# Antibody side chains against a DM2 domain-containing protein

The target is a DM2 domain-containing protein, possibly represented here by a single domain. The site spans helical and loop residues, mixing hydrophobic side chains with charged ones.

Target sequence: MKPLPVSPALKKFVGAPEVSRPEAVKKIWDHIKSNNLQNPANKREIRCDDKLKSIFDGKETVGMMEIAELKACGILDKENSHI

Starting antibody Fv: VH: EVQLVQSGAEVKKPGESLKISCKASGYTFTSNSIGWVRQMPGKGLEWMGIIWPRDSDTRYSPSFQGQVTISADKSISTAYLQWSSLKASDTAMYYCARYENLAIPSFYWGQGTLVTVSS VL: DIQMTQSPSSLSASVGDRVTITCQASQDDLSFLNWYQQKPGKAPKLLIYDASKLQTGVPSRFSGSGSGTDFTLTISSLQPEDIATYYCQQVDIFAIITFGQGTKVEIK

This is the structural model for those sequences.
Amino acid sequence: MKPLPVSPALKKFVGAPEVSRPEAVKKIWDHIKSNNLQNPANKREIRCDDKLKSIFDGKETVGMMEIAELKACGILDKENSHI
Amino acid sequence: EVQLVQSGAEVKKPGESLKISCKASGYTFTSNSIGWVRQMPGKGLEWMGIIWPRDSDTRYSPSFQGQVTISADKSISTAYLQWSSLKASDTAMYYCARYENLAIPSFYWGQGTLVTVSS
Amino acid sequence: DIQMTQSPSSLSASVGDRVTITCQASQDDLSFLNWYQQKPGKAPKLLIYDASKLQTGVPSRFSGSGSGTDFTLTISSLQPEDIATYYCQQVDIFAIITFGQGTKVEIK
């Protein structure tokens, strides 16, 4: 997987101008675990802090699979956000 | 109605190349991912990999990394599974499956493509 | 790699019997666990998703339970049309998918 151009929010979060999806997912999970952001009643639900909200379009919570796909972080083009 | 229609059965010799297809209809092709599953005769299901057609992000099972190529053509709503050099051990049924998202696994499967590789 | 181990690999039961199939993951990875039914010559059919949620159109005699590394598919009263091979399947945080090896269910 070649690195992708990153949104300003993701660039700030990872500290790099480019990141692969596996690397981004790993860094997001490192942050989640070190800051205890998992809902204790449902470990698949992440309670976003300010840093994660900046990546995930202001969402209060994100699911594990949303992170795996990175659909909410702005890496994907506008076709993926079309509803 | 969502449909995944796979290309027909193939009889090939070792060393030949092959590309089989999975044509999707009834939904916006770029909204969902397509996975490929192998089933060797008399054996269980083996996940091979998955593609997100919108950006061609492709992920492979470690067992299949470097063994096959998964691709998609958005203009004709079609996903592909491809071998550069077939082996007799590639004899199997191959299914494509659509994922709504990874939290809700595939309800929609292709009918399967039987690939027979023998001399 | 996450390994999914199903037990038993095959079983034989009478119509009306309660059938239990187990699936064990090699690690607790916060993933989703699903169950599929496959009849000979047919594509797999989704029965249960997210360990315990019944897919639309699936008979209520099918149920799923479990968490962490240990999961169970139960058929409360086996019917002749339930002759099939059953597979568990999990999805990890990197979207890598793994199937169990399958459990063949027969009527004796």
């Amino acid at each position: 997987m070649k690195p992708l151009p990153v949104s300003p929010a993701l660039k700030k979060f990872v500290g790099a101008p480019e990141v692969s999806r596996p690397e981004a997912v790993k860094k997001i999970w490192d942050h989640i675990k070190s800051n205890n952001l998992q809902n204790p009643a449902n470990k698949r639900e992440i309670r976003c802090d300010d840093k994660l909200k900046s990546i995930f379009d202001g969402k209060e919570t994100v699911g594990m699979m949303e992170i795996a796909e990175l659909k909410a972080c702005g890496i994907l083009d506008k076709e993926n956000s079309h509803i | 109605e969502v449909q995944l229609v796979q290309s027909g059965a193939e009889v090939k010799k070792p060393g030949e190349s092959l590309k089989i297809s999975c044509k999707a209809s009834g939904y916006t092709f770029t909204s969902n991912s397509i996975g490929w599953v192998r089933q060797m005769p008399g054996k269980g299901l083996e996940w091979m990999g998955i593609i997100w057609p919108r950006d061609s992000d492709t992920r492979y099972s470690p067992s299949f990394q470097g063994q096959v190529t998964i691709s998609a053509d958005k203009s004709i709503s079609t996903a592909y599974l491809q071998w550069s050099s077939l082996k007799a051990s590639d004899t199997a049924m191959y299914y494509c499956a659509r994922y709504e998202n990874l939290a809700i696994p595939s309800f929609y499967w292709g009918q399967g493509t039987l690939v027979t590789v023998s001399s | 790699d996450i390994q999914m181990t199903q037990s038993p690999s095959s079983l034989s039961a009478s119509v009306g019997d309660r059938v239990t199939i187990t699936c064990q993951a090699s690690q607790d990875d916060l993933s989703f666990l699903n169950w599929y039914q496959q009849k000979p010559g047919k594509a797999p059919k989704l029965l249960i998703y997210d360990a315990s949620k019944l897919q639309t159109g699936v008979p209520s005699r099918f149920s799923g339970s479990g968490s962490g590394t240990d999961f169970t598919l139960t058929i409360s009263s086996l019917q002749p049309e339930d002759i099939a091979t059953y597979y568990c399947q999990q999805v990890d945080i990197f979207a890598i998918i793994t199937f169990g090896q399958g459990t063949k269910v027969e009527i004796k």

Every structure and binding outcome here is an in silico prediction, not a measurement. H: and L: mark the antibody's heavy and light chains, each numbered sequentially, and unprefixed residues belong to the target. Each candidate is compared with the parent sequence, the best design so far. The starting antibody has no reliably predicted placement on the target.

## 1. Positions L:31, L:92 and L:93

The candidate changes S to A at position L:31, D to F at L:92 and I to M at L:93; predicted binding stays about the same. CDR-L1 loses a hydroxyl and CDR-L3 loses a charge, but the placement remains too uncertain to read contacts. The parent sequence stays.

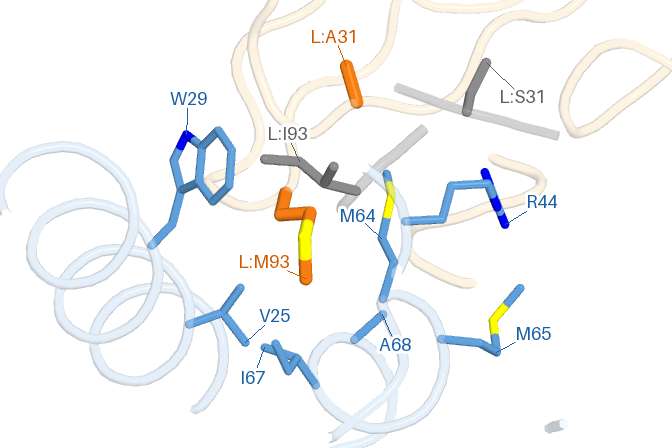
L:S31A and L:I93M with W29, R44 and M64, showing old side chains in gray, new ones in orange and target residues in blue. Dashes in these pictures mark polar contacts in a single prediction; some don't hold up in repeat predictions, and the text doesn't count them.

## 2. Position L:94

When F to W at position L:94 is modeled, the complex is destabilized. Tryptophan enlarges the aromatic side chain in CDR-L3, but neither version docks convincingly, so contacts cannot explain the loss. The change is dropped.

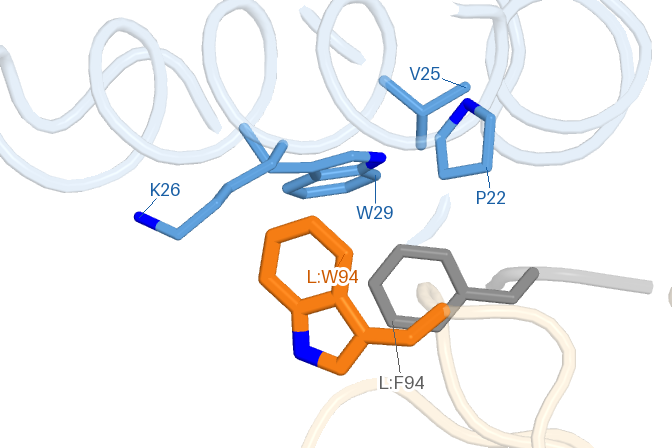
L:F94W with P22, V25, K26 and W29.

## 3. Position L:30

Swap L to V at position L:30 and the antibody ends up a weaker predicted binder. Valine is shorter and branches nearer the backbone, so reduced reach from CDR-L1 is a possible cause, though no dependable pose confirms it. Leucine stays.

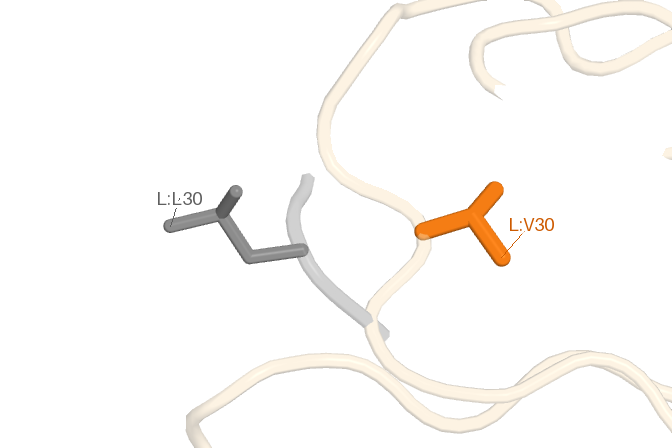
L:L30V, with the old binder overlaid on the new pose and no target residue close enough to draw.

## 4. Positions L:93 and L:94

Relative to the parent sequence, I to K at position L:93 with F to Y at L:94 is expected to bind better. A credible pose now appears. L:K93 lies against W29 and M64, while L:Y94 rests on V25, K26 and W29.

Lysine's long hydrocarbon stem can cover hydrophobic surface, which may offset its charge sitting near K33. Tyrosine keeps an aromatic ring and adds a polar tip. Neither change can be credited alone, and both are carried forward.

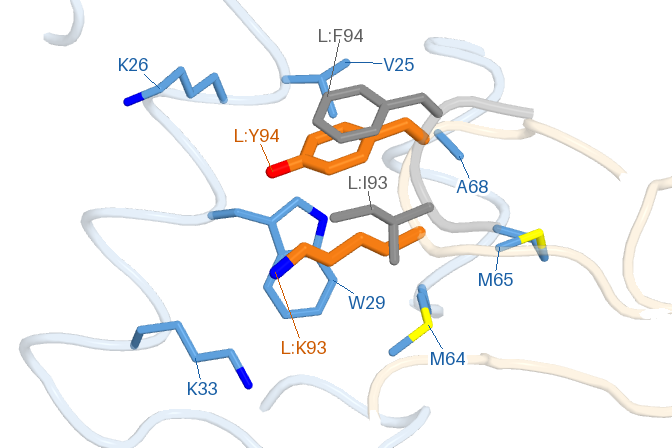
L:I93K and L:F94Y with V25, K26, W29, K33 and M64.

## 5. Position H:32

Next comes N to S at position H:32; predicted binding improves. Neither residue makes a consistent target contact, so the interface does not explain the gain. The smaller side chain may suit the shape of CDR-H1. Serine joins the parent sequence.

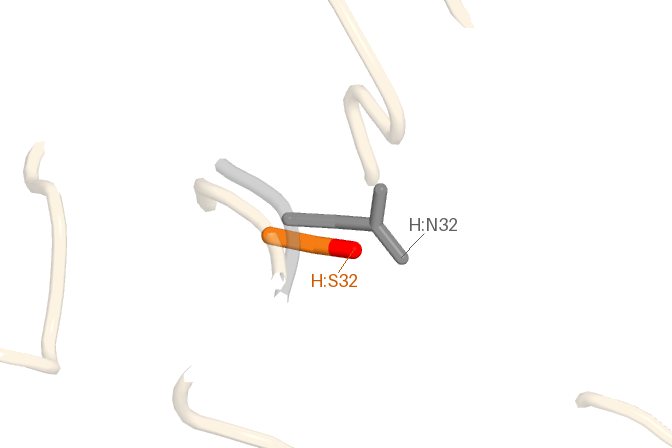
H:N32S, with no target residue close enough to draw.

## 6. Positions H:31, L:32 and L:94

When S to A at position H:31, F to V at L:32 and Y to W at L:94 are modeled, the complex is strongly destabilized. The pose becomes unreliable. In the parent sequence, H:S31 only grazes K71, L:F32 lies against R44, M64 and M65, and L:Y94 meets V25.

Valine probably cannot cover what the L:32 ring does, and tryptophan at L:94 also fares poorly in candidate 2. The blame cannot be divided, and all three are discarded.

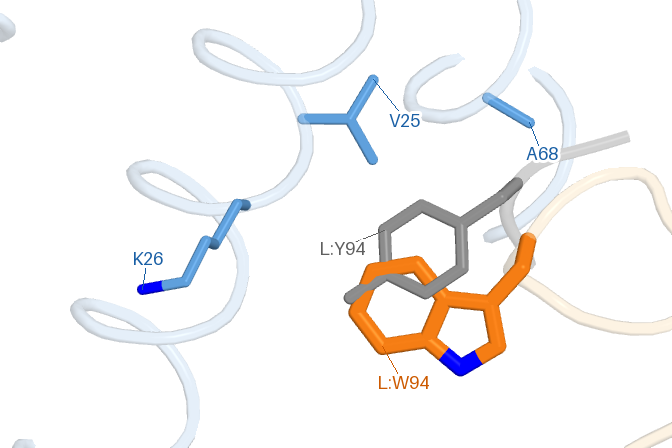
L:Y94W with V25, K26 and A68.

## 7. Positions H:101, L:92 and L:95

Swap N to F at position H:101, D to Y at L:92 and A to G at L:95, and the antibody becomes a much weaker predicted binder. The old residues make only glancing contacts: H:N101 with E69, L:D92 with M64 and M65, and L:A95 with A68. The candidate has no settled placement. New rings may crowd the interface, or glycine may loosen CDR-L3. None is kept.

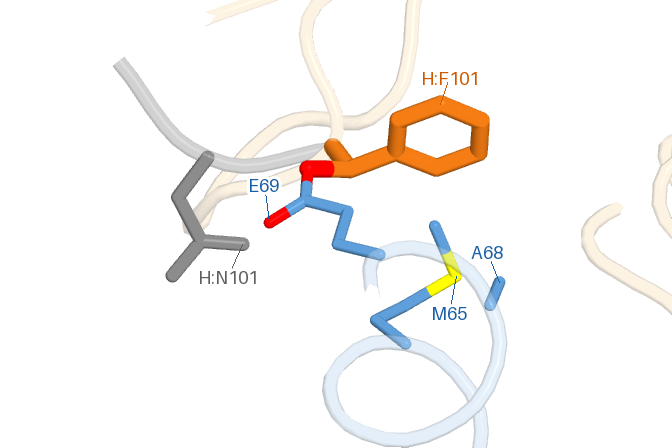
H:N101F with M65, A68 and E69.

## 8. Position L:94

Relative to the parent sequence, Y to V at position L:94 is expected to bind worse. Tyrosine sits firmly against V25, whereas valine merely brushes V25 and A68. With tryptophan also falling short of phenylalanine earlier, this helical surface seems to suit a single aromatic ring. Tyrosine stays.

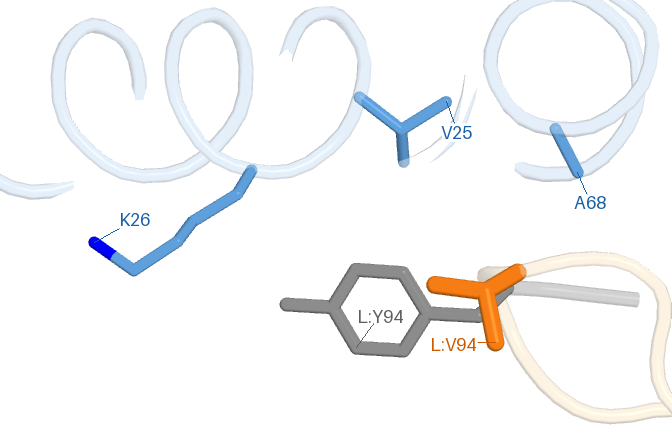
L:Y94V with V25, K26 and A68.

## 9. Positions H:32, L:93 and L:94

This candidate changes S to N at position H:32, K to V at L:93 and Y to F at L:94; predicted binding deteriorates sharply. No trustworthy pose remains. Asparagine undoes the gain of candidate 5, and the ring beside V25 loses its hydroxyl. Valine removes the like charge near K33 but may be too short for W29 and M64. The parent sequence stands.

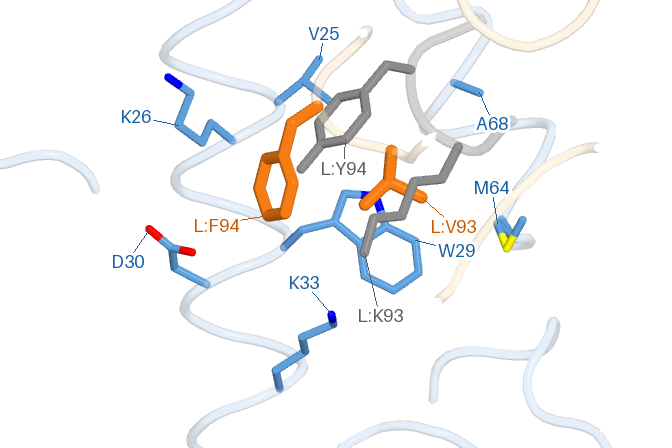
L:K93V and L:Y94F with V25, W29, K33 and M64.

## 10. Positions L:50, L:93 and L:95

When D to W at position L:50, K to L at L:93 and A to F at L:95 are modeled, the complex is greatly destabilized. Its arrangement becomes uncertain. L:D50 in CDR-L2 forms a salt bridge with R44 that tryptophan cannot make. The candidate also replaces the lysine against W29 and M64 and adds bulk beside A68. Any of these could contribute, and all are dropped.

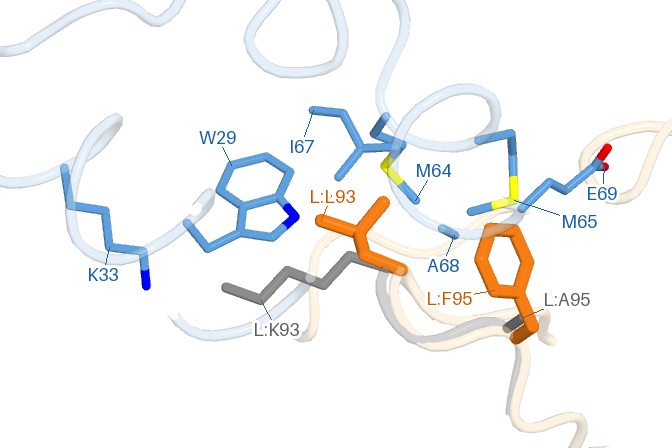
L:K93L and L:A95F overlaid on the parent sequence's pose, with W29, M64 and A68.

## 11. Positions L:32 and L:95

Swap F to Y at position L:32 and A to V at L:95, and the result is a weaker predicted binder. Tyrosine keeps the contacts with R44 and M65 but not M64, while valine, like alanine, just skims A68. Elsewhere, H:R54 gains a salt bridge with D77 and H:W52 stops resting on E69, suggesting that the antibody shifts. The pair is not retained.

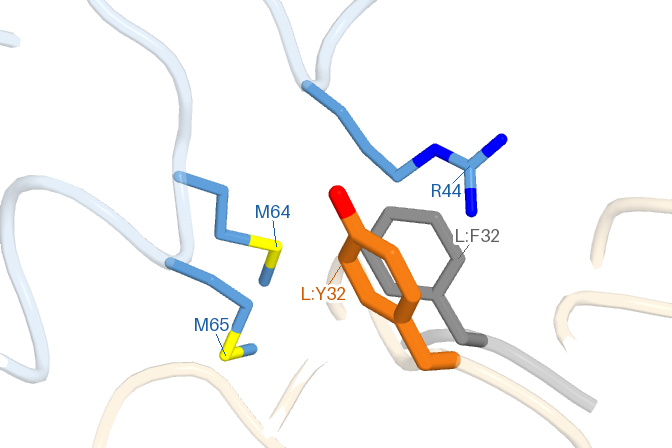
L:F32Y with R44, M64 and M65.

## 12. Position L:95

Relative to the parent sequence, A to L at position L:95 is expected to bind far worse. Alanine lightly touches A68, and with leucine the antibody no longer docks reliably. This lone change suggests there is little room here, consistent with the losses in candidates carrying phenylalanine or valine. A light contact need not mean space to fill. Alanine stays.

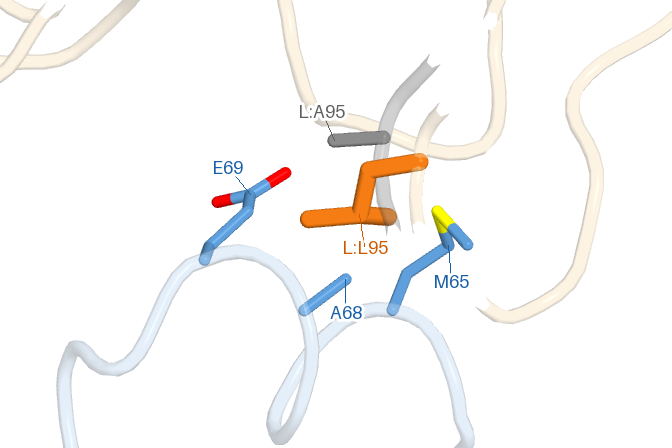
L:A95L overlaid on the parent sequence's pose, with M65, A68 and E69.

## 13. Positions H:32, L:93 and L:94

Here the changes are S to H at position H:32, K to I at L:93 and Y to F at L:94; predicted binding falls steeply. CDR-L3 reverts to its starting sequence, giving up the lysine against W29 and M64 and the tyrosine against V25, and the placement is again doubtful. That supports the pair from candidate 4, although histidine in CDR-H1 may also cost something. Nothing is carried forward.

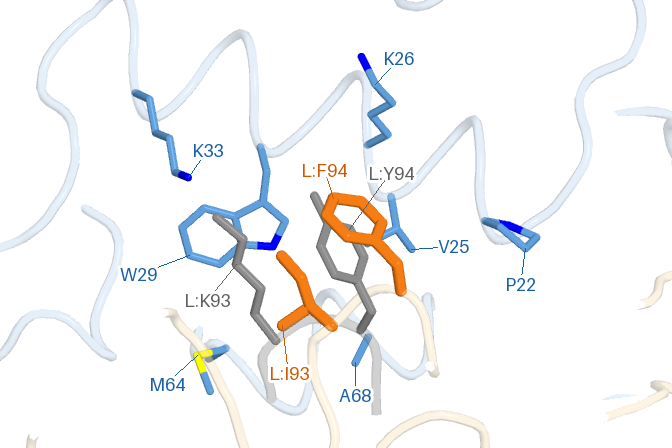
L:K93I and L:Y94F with V25, W29, K33 and M64.

## 14. Positions H:104, L:32 and L:97

When I to P at position H:104, F to Y at L:32 and I to V at L:97 are modeled, the complex is stabilized. L:Y32 keeps the old ring's contacts with R44, M64 and M65. H:104 and L:97 have no lasting target contact before or after, though proline may reshape CDR-H3.

Elsewhere, H:S33 gains a hydrogen bond to E69, H:P105 meets M65, and H:D57 shifts its packing from R21 to L4. H:L102 loses its contact with M65 and its backbone hydrogen bond to E69. All three changes are kept. Tyrosine's presence here hints that valine at L:95 is the liability in candidate 11.

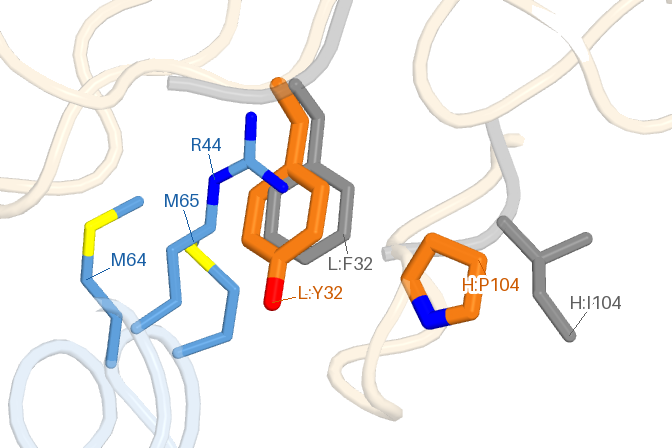
L:F32Y and H:I104P with R44, M64 and M65.

## 15. Position L:31

Swap S to R at position L:31 and the antibody ends up a far weaker predicted binder. L:S31 makes a backbone hydrogen bond to R44, whereas the arginine version has no dependable pose. Arginine could in principle keep a backbone bond, so its bulk and positive charge beside R44 are the likelier problems. Serine stays.

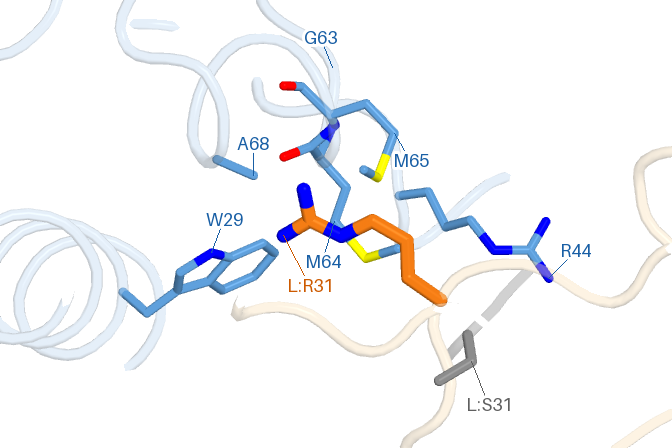
L:S31R overlaid on the parent sequence's pose, with W29, R44 and M64.

## 16. Positions H:99, H:101 and H:105

Relative to the parent sequence, Y to F at position H:99, N to S at H:101 and P to G at H:105 are together expected to bind better. H:F99 keeps the contact with M65 and extends to E69. H:S101 gives up asparagine's contact with E69, and H:G105 only brushes M65, where proline sat closely.

H:S32 now hydrogen bonds to E69, while H:R98 comes near the like-charged K71. Trimming CDR-H3 may let CDR-H1 approach the glutamate, but no single change is isolated. All three are kept.

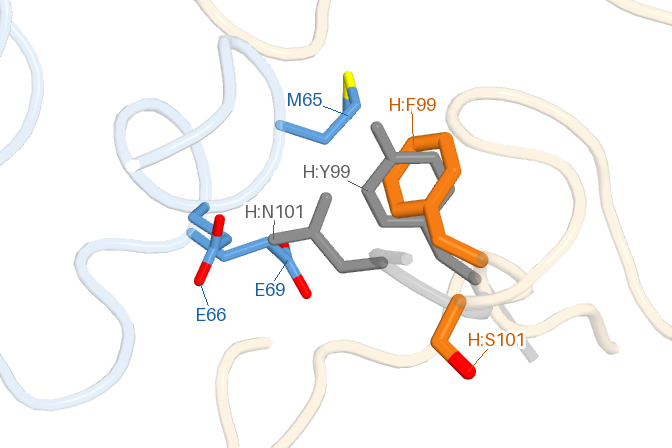
H:Y99F and H:N101S with M65, E66 and E69.

## What this target wants from a binder

Candidate 16 is the best design overall, with a confidently modeled interface and far better predicted binding than the start.

Final sequence: VH: EVQLVQSGAEVKKPGESLKISCKASGYTFTSSSIGWVRQMPGKGLEWMGIIWPRDSDTRYSPSFQGQVTISADKSISTAYLQWSSLKASDTAMYYCARFESLAPGSFYWGQGTLVTVSS VL: DIQMTQSPSSLSASVGDRVTITCQASQDDLSYLNWYQQKPGKAPKLLIYDASKLQTGVPSRFSGSGSGTDFTLTISSLQPEDIATYYCQQVDKYAIVTFGQGTKVEIK

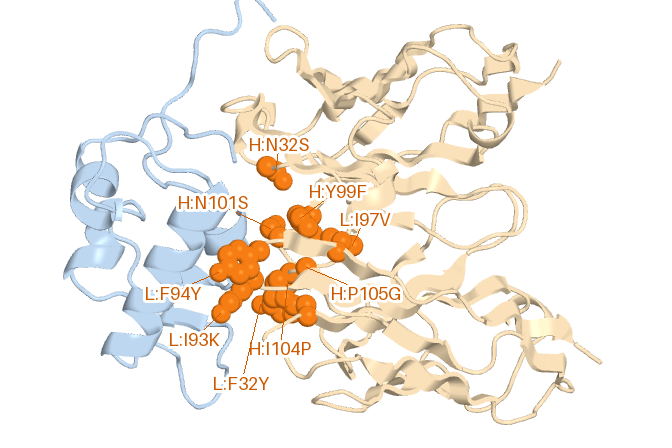
The final complex, with the target in pale blue, the binder in pale orange and side chains that differ from the start as orange spheres.

The predictions favor broad hydrophobic coverage of W29, M64 and M65, supplied by leucine at L:30, valine at L:91, lysine's stem at L:93 and rings at L:32 and H:99. A single ring at L:94, tyrosine in the best design, suits the helix bearing P22, V25 and K26.

Polar partners complete the modeled interface. H:S32, H:S33 and H:W52 hydrogen bond to E69. Aspartates at H:55 and H:57 pair with R21, L:D50 pairs with R44, and H:R54 pairs with D77. Most of these positions are never varied alone, so their support is structural.

The predictions disfavor bulk at L:95, arginine at L:31, valine at L:30, and valine or tryptophan at L:94. They prefer serine to asparagine at H:32. The like charges near K33 and K71 are tolerated, but nothing shows that they help.